# Swapping residues in a minibinder against an XRE family regulator

The target is an XRE family transcriptional regulator from Desulfuromonadia.

Target sequence: MTRNSLSKEGLPTPAQQAVEVLGRNIRIARKRRGWSLDEMAGSMLVTRKTLSRLENGDPAVGLSVLAAALHVLNMTDDLKKVATPESDSVGMFYEKQRLPRRVGKKKTSADDLDF

Starting minibinder: MSQELYEEGKRLAIEASRLIENEAPEDELEDAIRRLERMERRLRRGLREDPEQAWLYRYAIREVRKFIREARAVLRRKRARQ

Backbone model:
Amino acid sequence: MTRNSLSKEGLPTPAQQAVEVLGRNIRIARKRRGWSLDEMAGSMLVTRKTLSRLENGDPAVGLSVLAAALHVLNMTDDLKKVATPESDSVGMFYEKQRLPRRVGKKKTSADDLDF
Amino acid sequence: MSQELYEEGKRLAIEASRLIENEAPEDELEDAIRRLERMERRLRRGLREDPEQAWLYRYAIREVRKFIREARAVLRRKRARQ
Repeated sequence: MTRNSLSKEGLPTPAQQAVEVLGRNIRIARKRRGWSLDEMAGSMLVTRKTLSRLENGDPAVGLSVLAAALHVLNMTDDLKKVATPESDSVGMFYEKQRLPRRVGKKKTSADDLDF
Repeated sequence: MSQELYEEGKRLAIEASRLIENEAPEDELEDAIRRLERMERRLRRGLREDPEQAWLYRYAIREVRKFIREARAVLRRKRARQ
């Protein structure tokens, strides 16, 4: 049972664990491609140390470094799948509560954003 | 970003990372710094000429500047020991 406490970096433990899983996933993807730390870090234009920190789940590594890693791996679509509106059941519940029964009949300005 | 600029940046990043980690001789670090500074100028030119990729150029410029700072820090440590 994981205690609900902060990590050394100041994250709640579940968030730190998620970042560690993400780092391990990136390491696996790099190794599957046969890339050394030096080669992949070079492709990302970062030091070997910065990539190693990302792979070890250091949450102080910037978002741009994570995005660069996914870009080099050709896995940016995975980032697009994080926190999608359709995966947000809590948010959809609140949205349905605010939607009056007449909204669909009035063709509100929200319909103007339908593309 | 052009393929040529990107490939040069990658090779330079790999080399600079190794020189810094190994605390290479001062002349090699100074040469790497000069090449990194030239790369930064090319990237800043690219940022002005291709604003649609501005985030990529800004990212690359930030990382090149980190390489320069780290290489200079190694030089300072080596010179303090002399």

All structures and changes in binding here are computed, and none is measured.

## Helix 1 and the target's central loop

Under G9F/E21D, predicted affinity for the target goes up. Both swaps are on binder helix 1. G9 only grazes the target's L45, whereas F9 rests a hydrophobic ring against it. E21 hardly reaches the target's R48, while the shorter D21 forms a salt bridge with it, despite lying near the like charge of target D38.

Elsewhere, binder Y59 picks up target V65, binder E70 gains packing and a hydrogen bond with target T47, and binder S17 loses its hydrogen bond to the target's R48 backbone. Either swap could account for the gain, and both enter the working design.

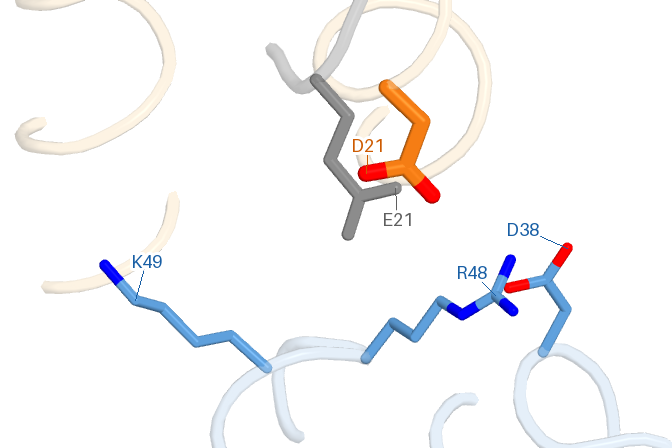
E21D beside target D38, R48 and K49, with the old side chain gray, the new one orange and the target's residues blue. Only one of the repeated predictions is pictured each time, with dashes for its possible hydrogen bonds; the text counts only contacts that most of the models share.

Variant Y6W/K10A has far lower predicted affinity than the working design. Binder Y6 hydrogen-bonds to the backbone of target S43 and leans on target L45, while binder K10 lies across target G42 and S43 and hydrogen-bonds to the latter. Tryptophan lacks the hydroxyl and alanine lacks the reach, so both links to S43 are plausibly at risk. The variant cannot be placed reliably on the target, and neither swap is kept.

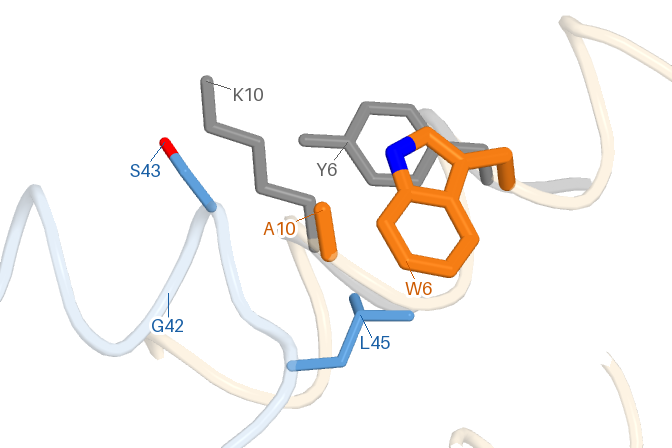
Y6W/K10A laid onto the earlier pose, with target G42, S43 and L45.

For the F9L/F67L variant, the interface is predicted to bind much worse. Binder F9 covers target L45, and F67, on binder helix 3, covers target V46 and T47. No dependable binding mode emerges with the leucines. They are still hydrophobic, so the size or flat shape of at least one ring probably matters. Both phenylalanines stay.

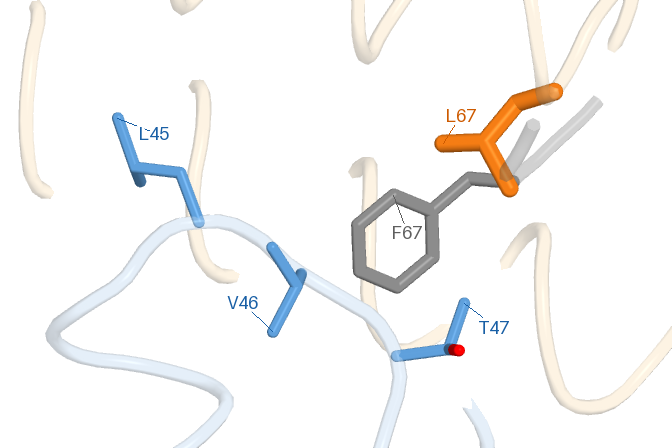
F67L next to target L45, V46 and T47.

With F9K/S17E, modelled affinity drops sharply, and the position of the binder becomes uncertain. Lysine puts a charge where binder F9 meets the nonpolar target L45. Glutamate replaces a serine that only brushes target T47 and R48, bringing more bulk and another acid into the neighborhood of target D38. Either could be costly, and the pair is dropped.

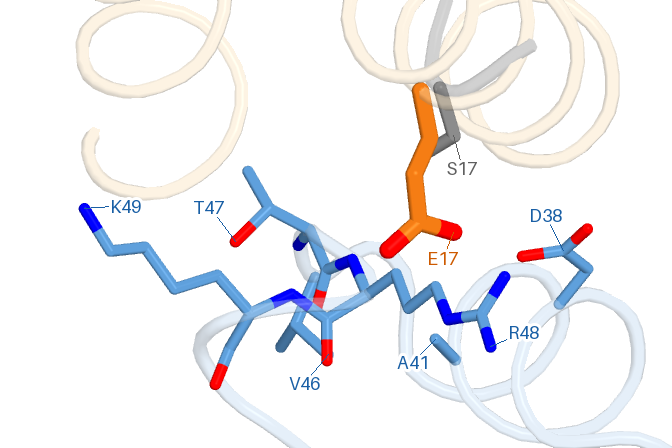
S17E laid onto the earlier pose, with target D38, A41, V46, T47, R48 and K49.

## Helix 3 and its neighbors across the interface

Variant I14F/Y59N comes out far below the working design in predicted affinity. Binder I14 sits against target G42, but F14 finds no lasting contact. Binder Y59, on helix 3, hydrogen-bonds to the target's M44 backbone and lies against its S64, V65 and A68. N59 retains the hydrogen bond but trades that packing for target V46.

The binder also shifts. Its M1, Y6 and W55 now meet target L45, G42 and A68, respectively, while its Y6 and K10 lose their hold on target S43. The new contacts apparently do not make up for the old ones, so the working design stands.

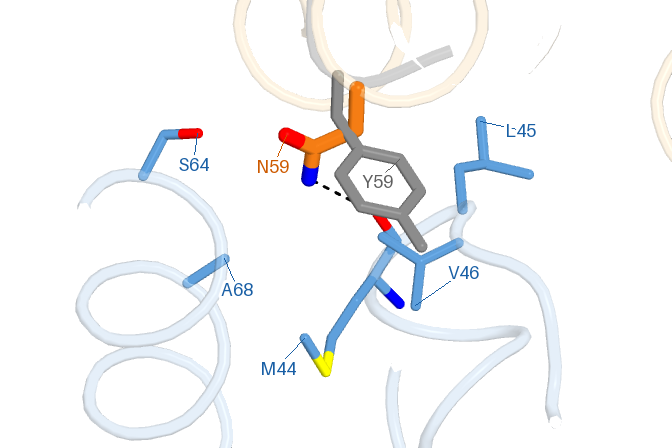
Y59N with the old binder laid onto the new pose, alongside target M44, L45, V46, S64 and A68.

For Y59F/E70R, the interface is expected to bind much worse, and no clear docking is found. Phenylalanine keeps the ring of binder Y59 but lacks the hydroxyl to bond with the target's M44 backbone. Arginine reverses the charge of binder E70, which touches and hydrogen-bonds to target T47, near the positive target K49. The two effects cannot be separated, and both swaps are discarded.

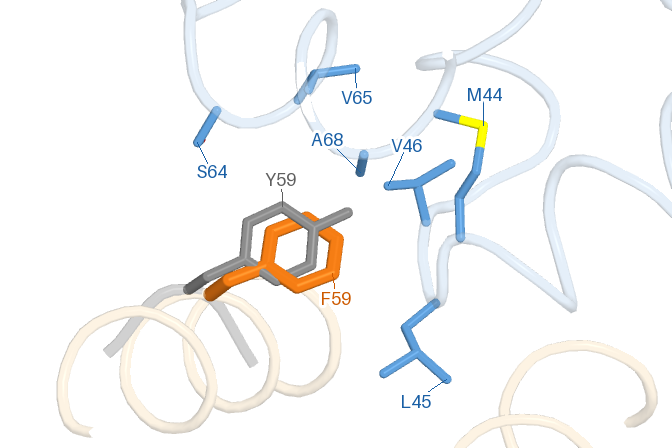
Y59F laid onto the earlier pose, with target M44, L45, V46, S64, V65 and A68.

Under F67N alone, predicted affinity falls steeply. The binder's ring had covered target V46 and T47, and with a small polar amide in its place the complex has no well-defined arrangement. This single swap suggests that the target's loop needs a broad nonpolar partner here. F67 stays.

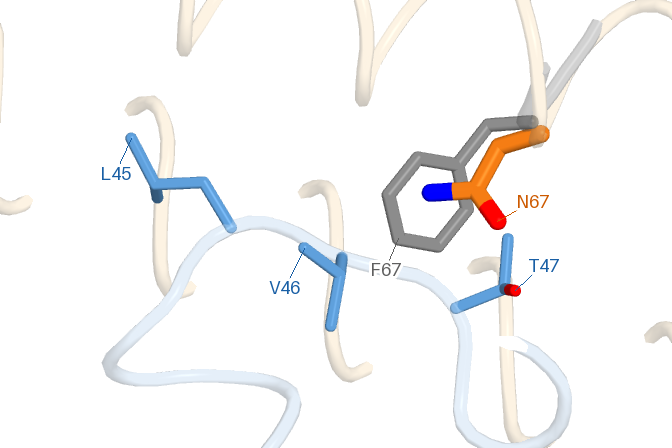
F67N laid onto the earlier pose, with target L45, V46 and T47.

Variant E63S/F67L shows much lower computed affinity than the working design. Binder E63 rests against target L45 and V46, one helical turn from F67. Shrinking both side chains probably leaves the loop poorly covered, and the binder has no convincing placement. F67L has now appeared in two unfavorable pairs, but it is not tested alone. Neither swap carries forward.

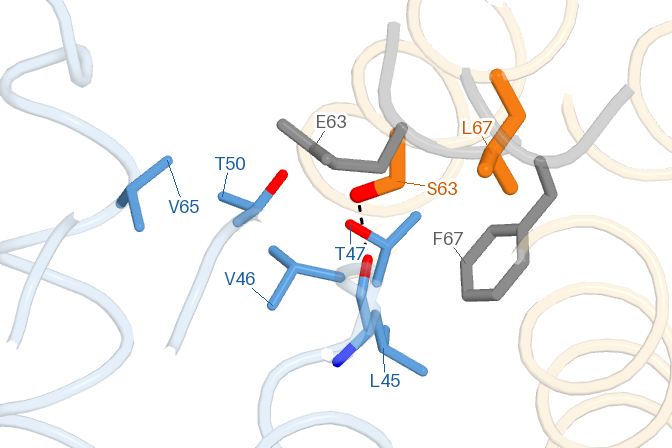
E63S/F67L with target L45, V46, T47, T50 and V65.

## The flanks around target T47

For the S17R/K66Q variant, the interface is predicted to bind far worse, with no trustworthy model of the complex. Binder S17 skims target T47 and R48, and binder K66, on helix 3, skims target T47 and T50. Such light contacts do little to explain the loss, though a long, positive arginine might crowd or repel target R48. The working design is unchanged.

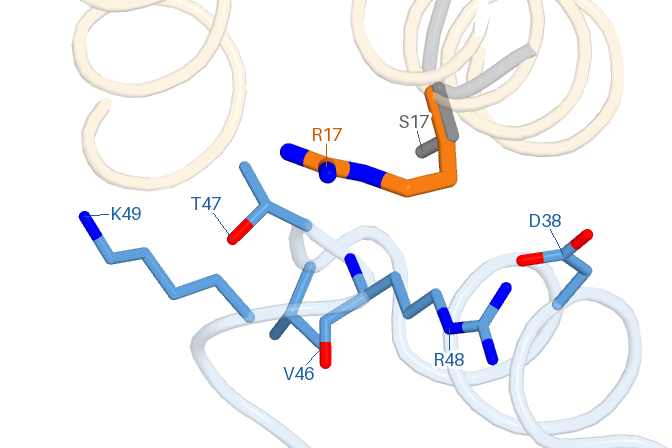
S17R laid onto the earlier pose, with target D38, V46, T47, R48 and K49.

Under I14N/E70Q, expected affinity goes down a long way, and the docking is unresolved. Asparagine replaces the nonpolar surface that binder I14 offers target G42. Glutamine could in principle preserve binder E70's hydrogen bond to target T47, but it removes the negative charge. Which change matters is unclear, and both are left behind.

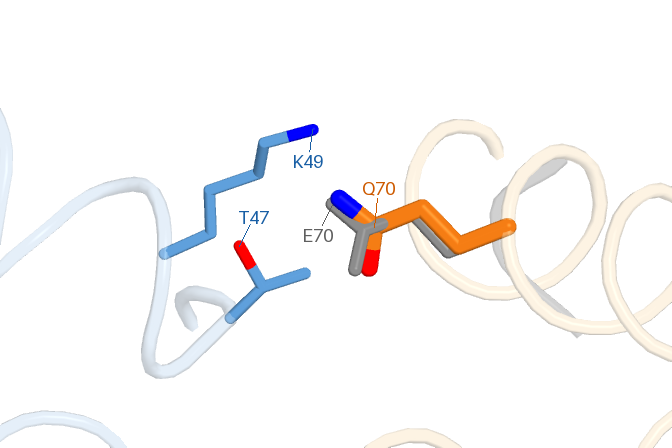
E70Q laid onto the earlier pose, with target T47 and K49.

## Binder position 10, facing target G42 and S43

Variant K10Q has far lower predicted affinity than the working design, and no reliable binding geometry. Lysine lays its chain over target G42 and S43 and hydrogen-bonds to S43. Glutamine can donate hydrogen bonds too, but it is shorter and neutral. That suggests lysine's reach or charge matters at this end of the target's helix, so K10 stays.

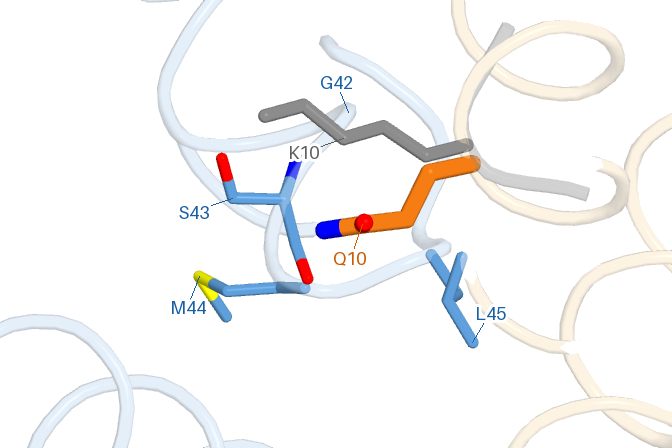
K10Q laid onto the earlier pose, with target G42, S43, M44 and L45.

For K10L/R62E, the modelled interface binds much worse. Leucine cannot make binder K10's hydrogen bond to target S43. On helix 3, glutamate replaces binder R62, which hydrogen-bonds to target S64, with a shorter group of opposite charge. The binder finds no settled position, and the pair is set aside. Since K10 is already sensitive by itself, this says little about R62.

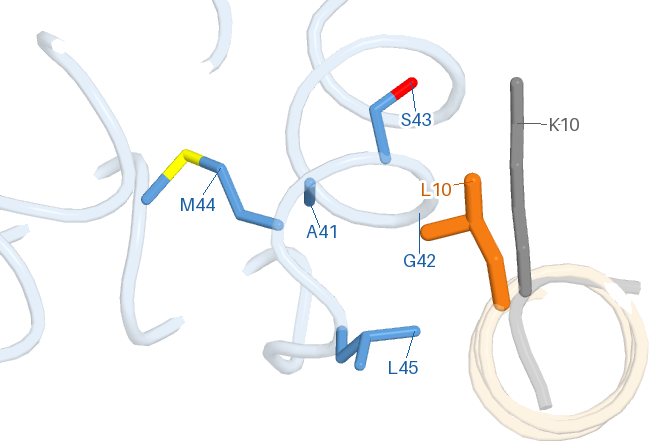
K10L laid onto the earlier pose, with target A41, G42, S43, M44 and L45.

With K10I/F67I, predicted affinity again falls heavily, leaving the binding mode in doubt. Isoleucine offers neither binder K10's hydrogen bond to target S43 nor binder F67's flat face against target V46 and T47. Hydrophobicity alone seems insufficient in at least one of these places. Neither swap is adopted.

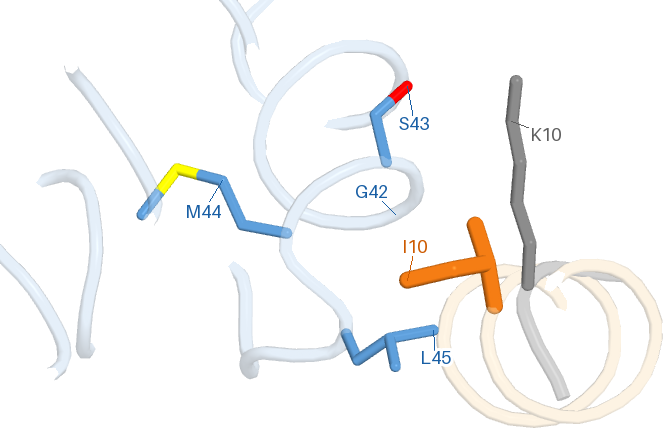
K10I laid onto the earlier pose, with target G42, S43, M44 and L45.

## The binder loop after helix 1

Variant A24G has higher predicted affinity than the working design. Neither alanine nor glycine makes a persistent contact with the target from this binder loop, so the contacts do not explain the gain. Glycine allows more backbone angles and might let the helices settle differently, but that is a guess. G24 joins F9 and D21 in the working design.

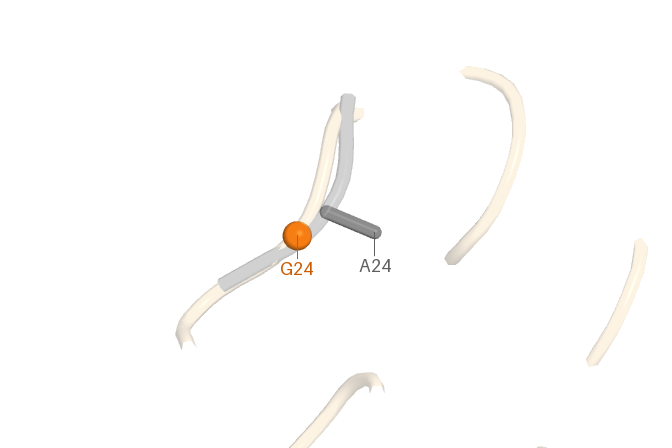
A24G, with no target residue close enough to be drawn.

## The binder's tyrosines and the target backbone

For the Y6F variant, the interface is predicted to bind far worse, and the binder can no longer be positioned with confidence. Binder Y6 touches target L45 and hydrogen-bonds to the target's S43 backbone. Phenylalanine removes only the hydroxyl, which makes this good evidence that the hydrogen bond matters. Y6 is retained.

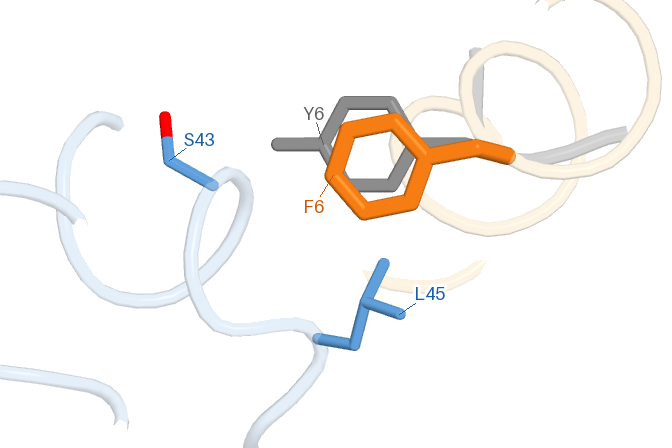
Y6F laid onto the earlier pose, with target S43 and L45.

Under Y59H, computed affinity drops sharply, with no firm pose. In the working design, binder Y59 bonds to the target's M44 backbone while resting against its S64 and A68. Histidine is aromatic and can hydrogen-bond, but it is probably too short to do both jobs. That fits N59, which kept the bond but lost the original packing. Y59 stays.

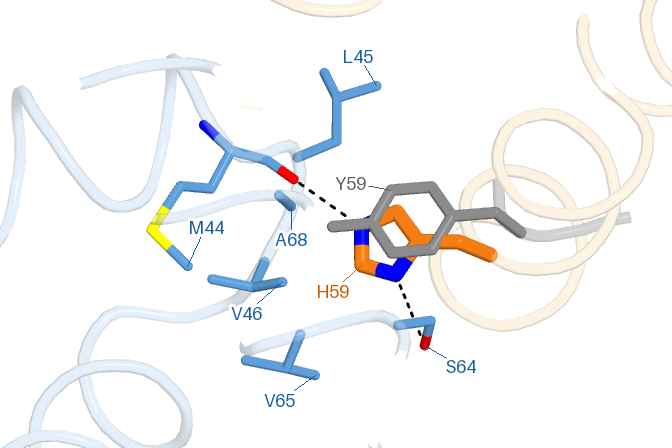
Y59H among target M44, L45, V46, S64, V65 and A68.

## Along the target from L45 to R48

Variant D21V/E70M falls far below the working design in predicted affinity, and its placement is uncertain. In the model with G24, binder D21 shows only its closeness to the like-charged target D38, and binder E70 simply rests against target T47. Removing that repulsion might seem helpful, but nonpolar side chains also rule out the polar bonds seen earlier with target R48 and T47. Both acids remain.

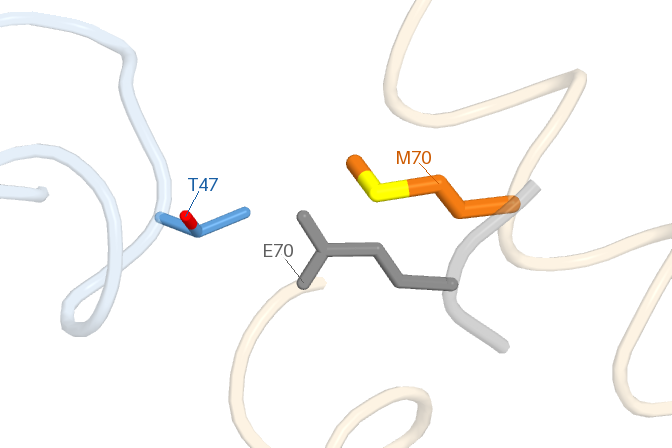
E70M beside target T47.

For W55E/F67Q, the interface is expected to bind much worse, and no credible docking emerges. W55, on binder helix 3, has no stable target contact to lose. Binder F67 now spans target L45, V46 and T47, making its replacement by a polar amide the likelier cause, as with F67N. An effect of W55E on the fold cannot be excluded, and both swaps are dropped.

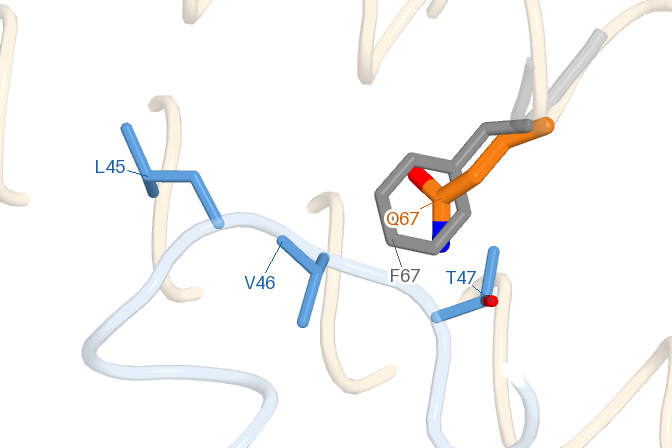
F67Q laid onto the earlier pose, with target L45, V46 and T47.

Under S17N/E63N, predicted affinity for the target goes up. Binder S17 makes only glancing contact with target V46, T47 and R48. N17 hydrogen-bonds to the backbone of V46 and R48 and nestles against T47 and R48. A compact, neutral amide can both donate and accept hydrogen bonds, which may suit this exposed backbone better than the longer, charged residues tried before.

Binder N63 touches target L45 and V46, where E63 had been touching only V46. Binder D21 gains packing against target R48 and binder K66 against target T47, while binder I14 loses target G42. Neither swap is tested alone, so they share the credit, and both are kept.

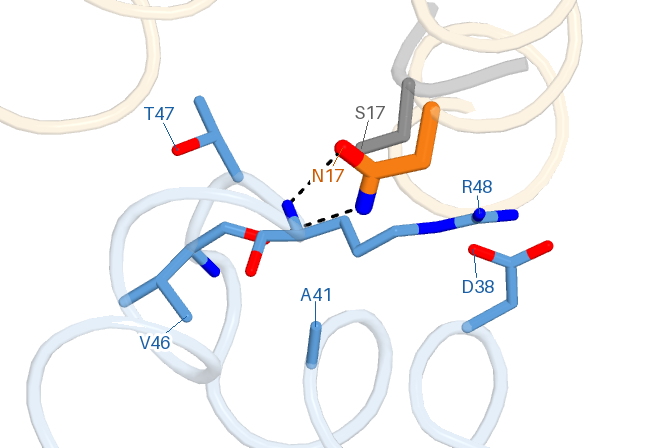
S17N with target D38, A41, V46, T47 and R48.

## What this target wants from a binder

The best design overall carries G9F/S17N/E21D/A24G/E63N. Its predicted binding is far better than the starting design's, and its interface is modelled with confidence.

Final sequence: MSQELYEEFKRLAIEANRLIDNEGPEDELEDAIRRLERMERRLRRGLREDPEQAWLYRYAIRNVRKFIREARAVLRRKRARQ

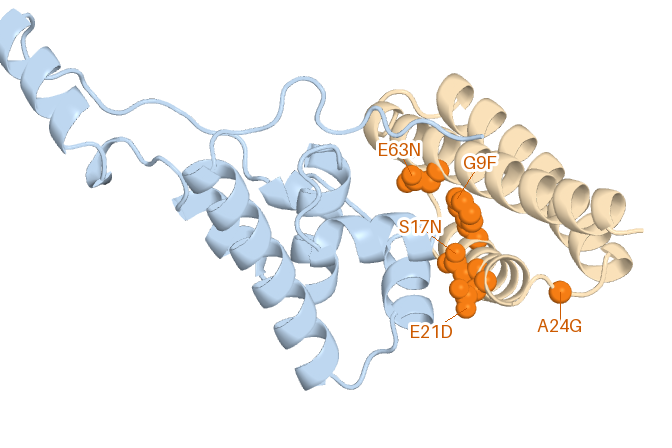
The final complex, with the target pale blue, the binder pale orange and the side chains that differ from the start as orange spheres.

The predictions favor a binder that covers the target's L45, V46 and T47 loop and hydrogen-bonds to the backbone on either side. Single swaps give the firmest support to four binder positions: tyrosine at 6 for the target's S43 backbone, lysine at 10 for its G42 and S43, tyrosine at 59 to bridge its M44 backbone and its S64 and A68, and phenylalanine at 67 over the loop.

Paired swaps add more tentative preferences. These are a ring at binder position 9 against target L45, asparagine at 17 for the target's V46 and R48 backbone, aspartate at 21 for a salt bridge with target R48, and asparagine at 63 against target L45 and V46. Binder R62 and E70 supply hydrogen bonds to target S64 and T47, though their separate value is untested. Glycine at binder position 24 is favored without any direct contact.

The predictions argue against shrinking the binder's interface rings, removing its tyrosine hydroxyls or replacing K10, and less firmly against long, charged side chains at 17. Even conservative swaps such as Y6F and K10Q bring large predicted losses, so this surface appears to need the right reach and hydrogen-bonding group as well as hydrophobic cover.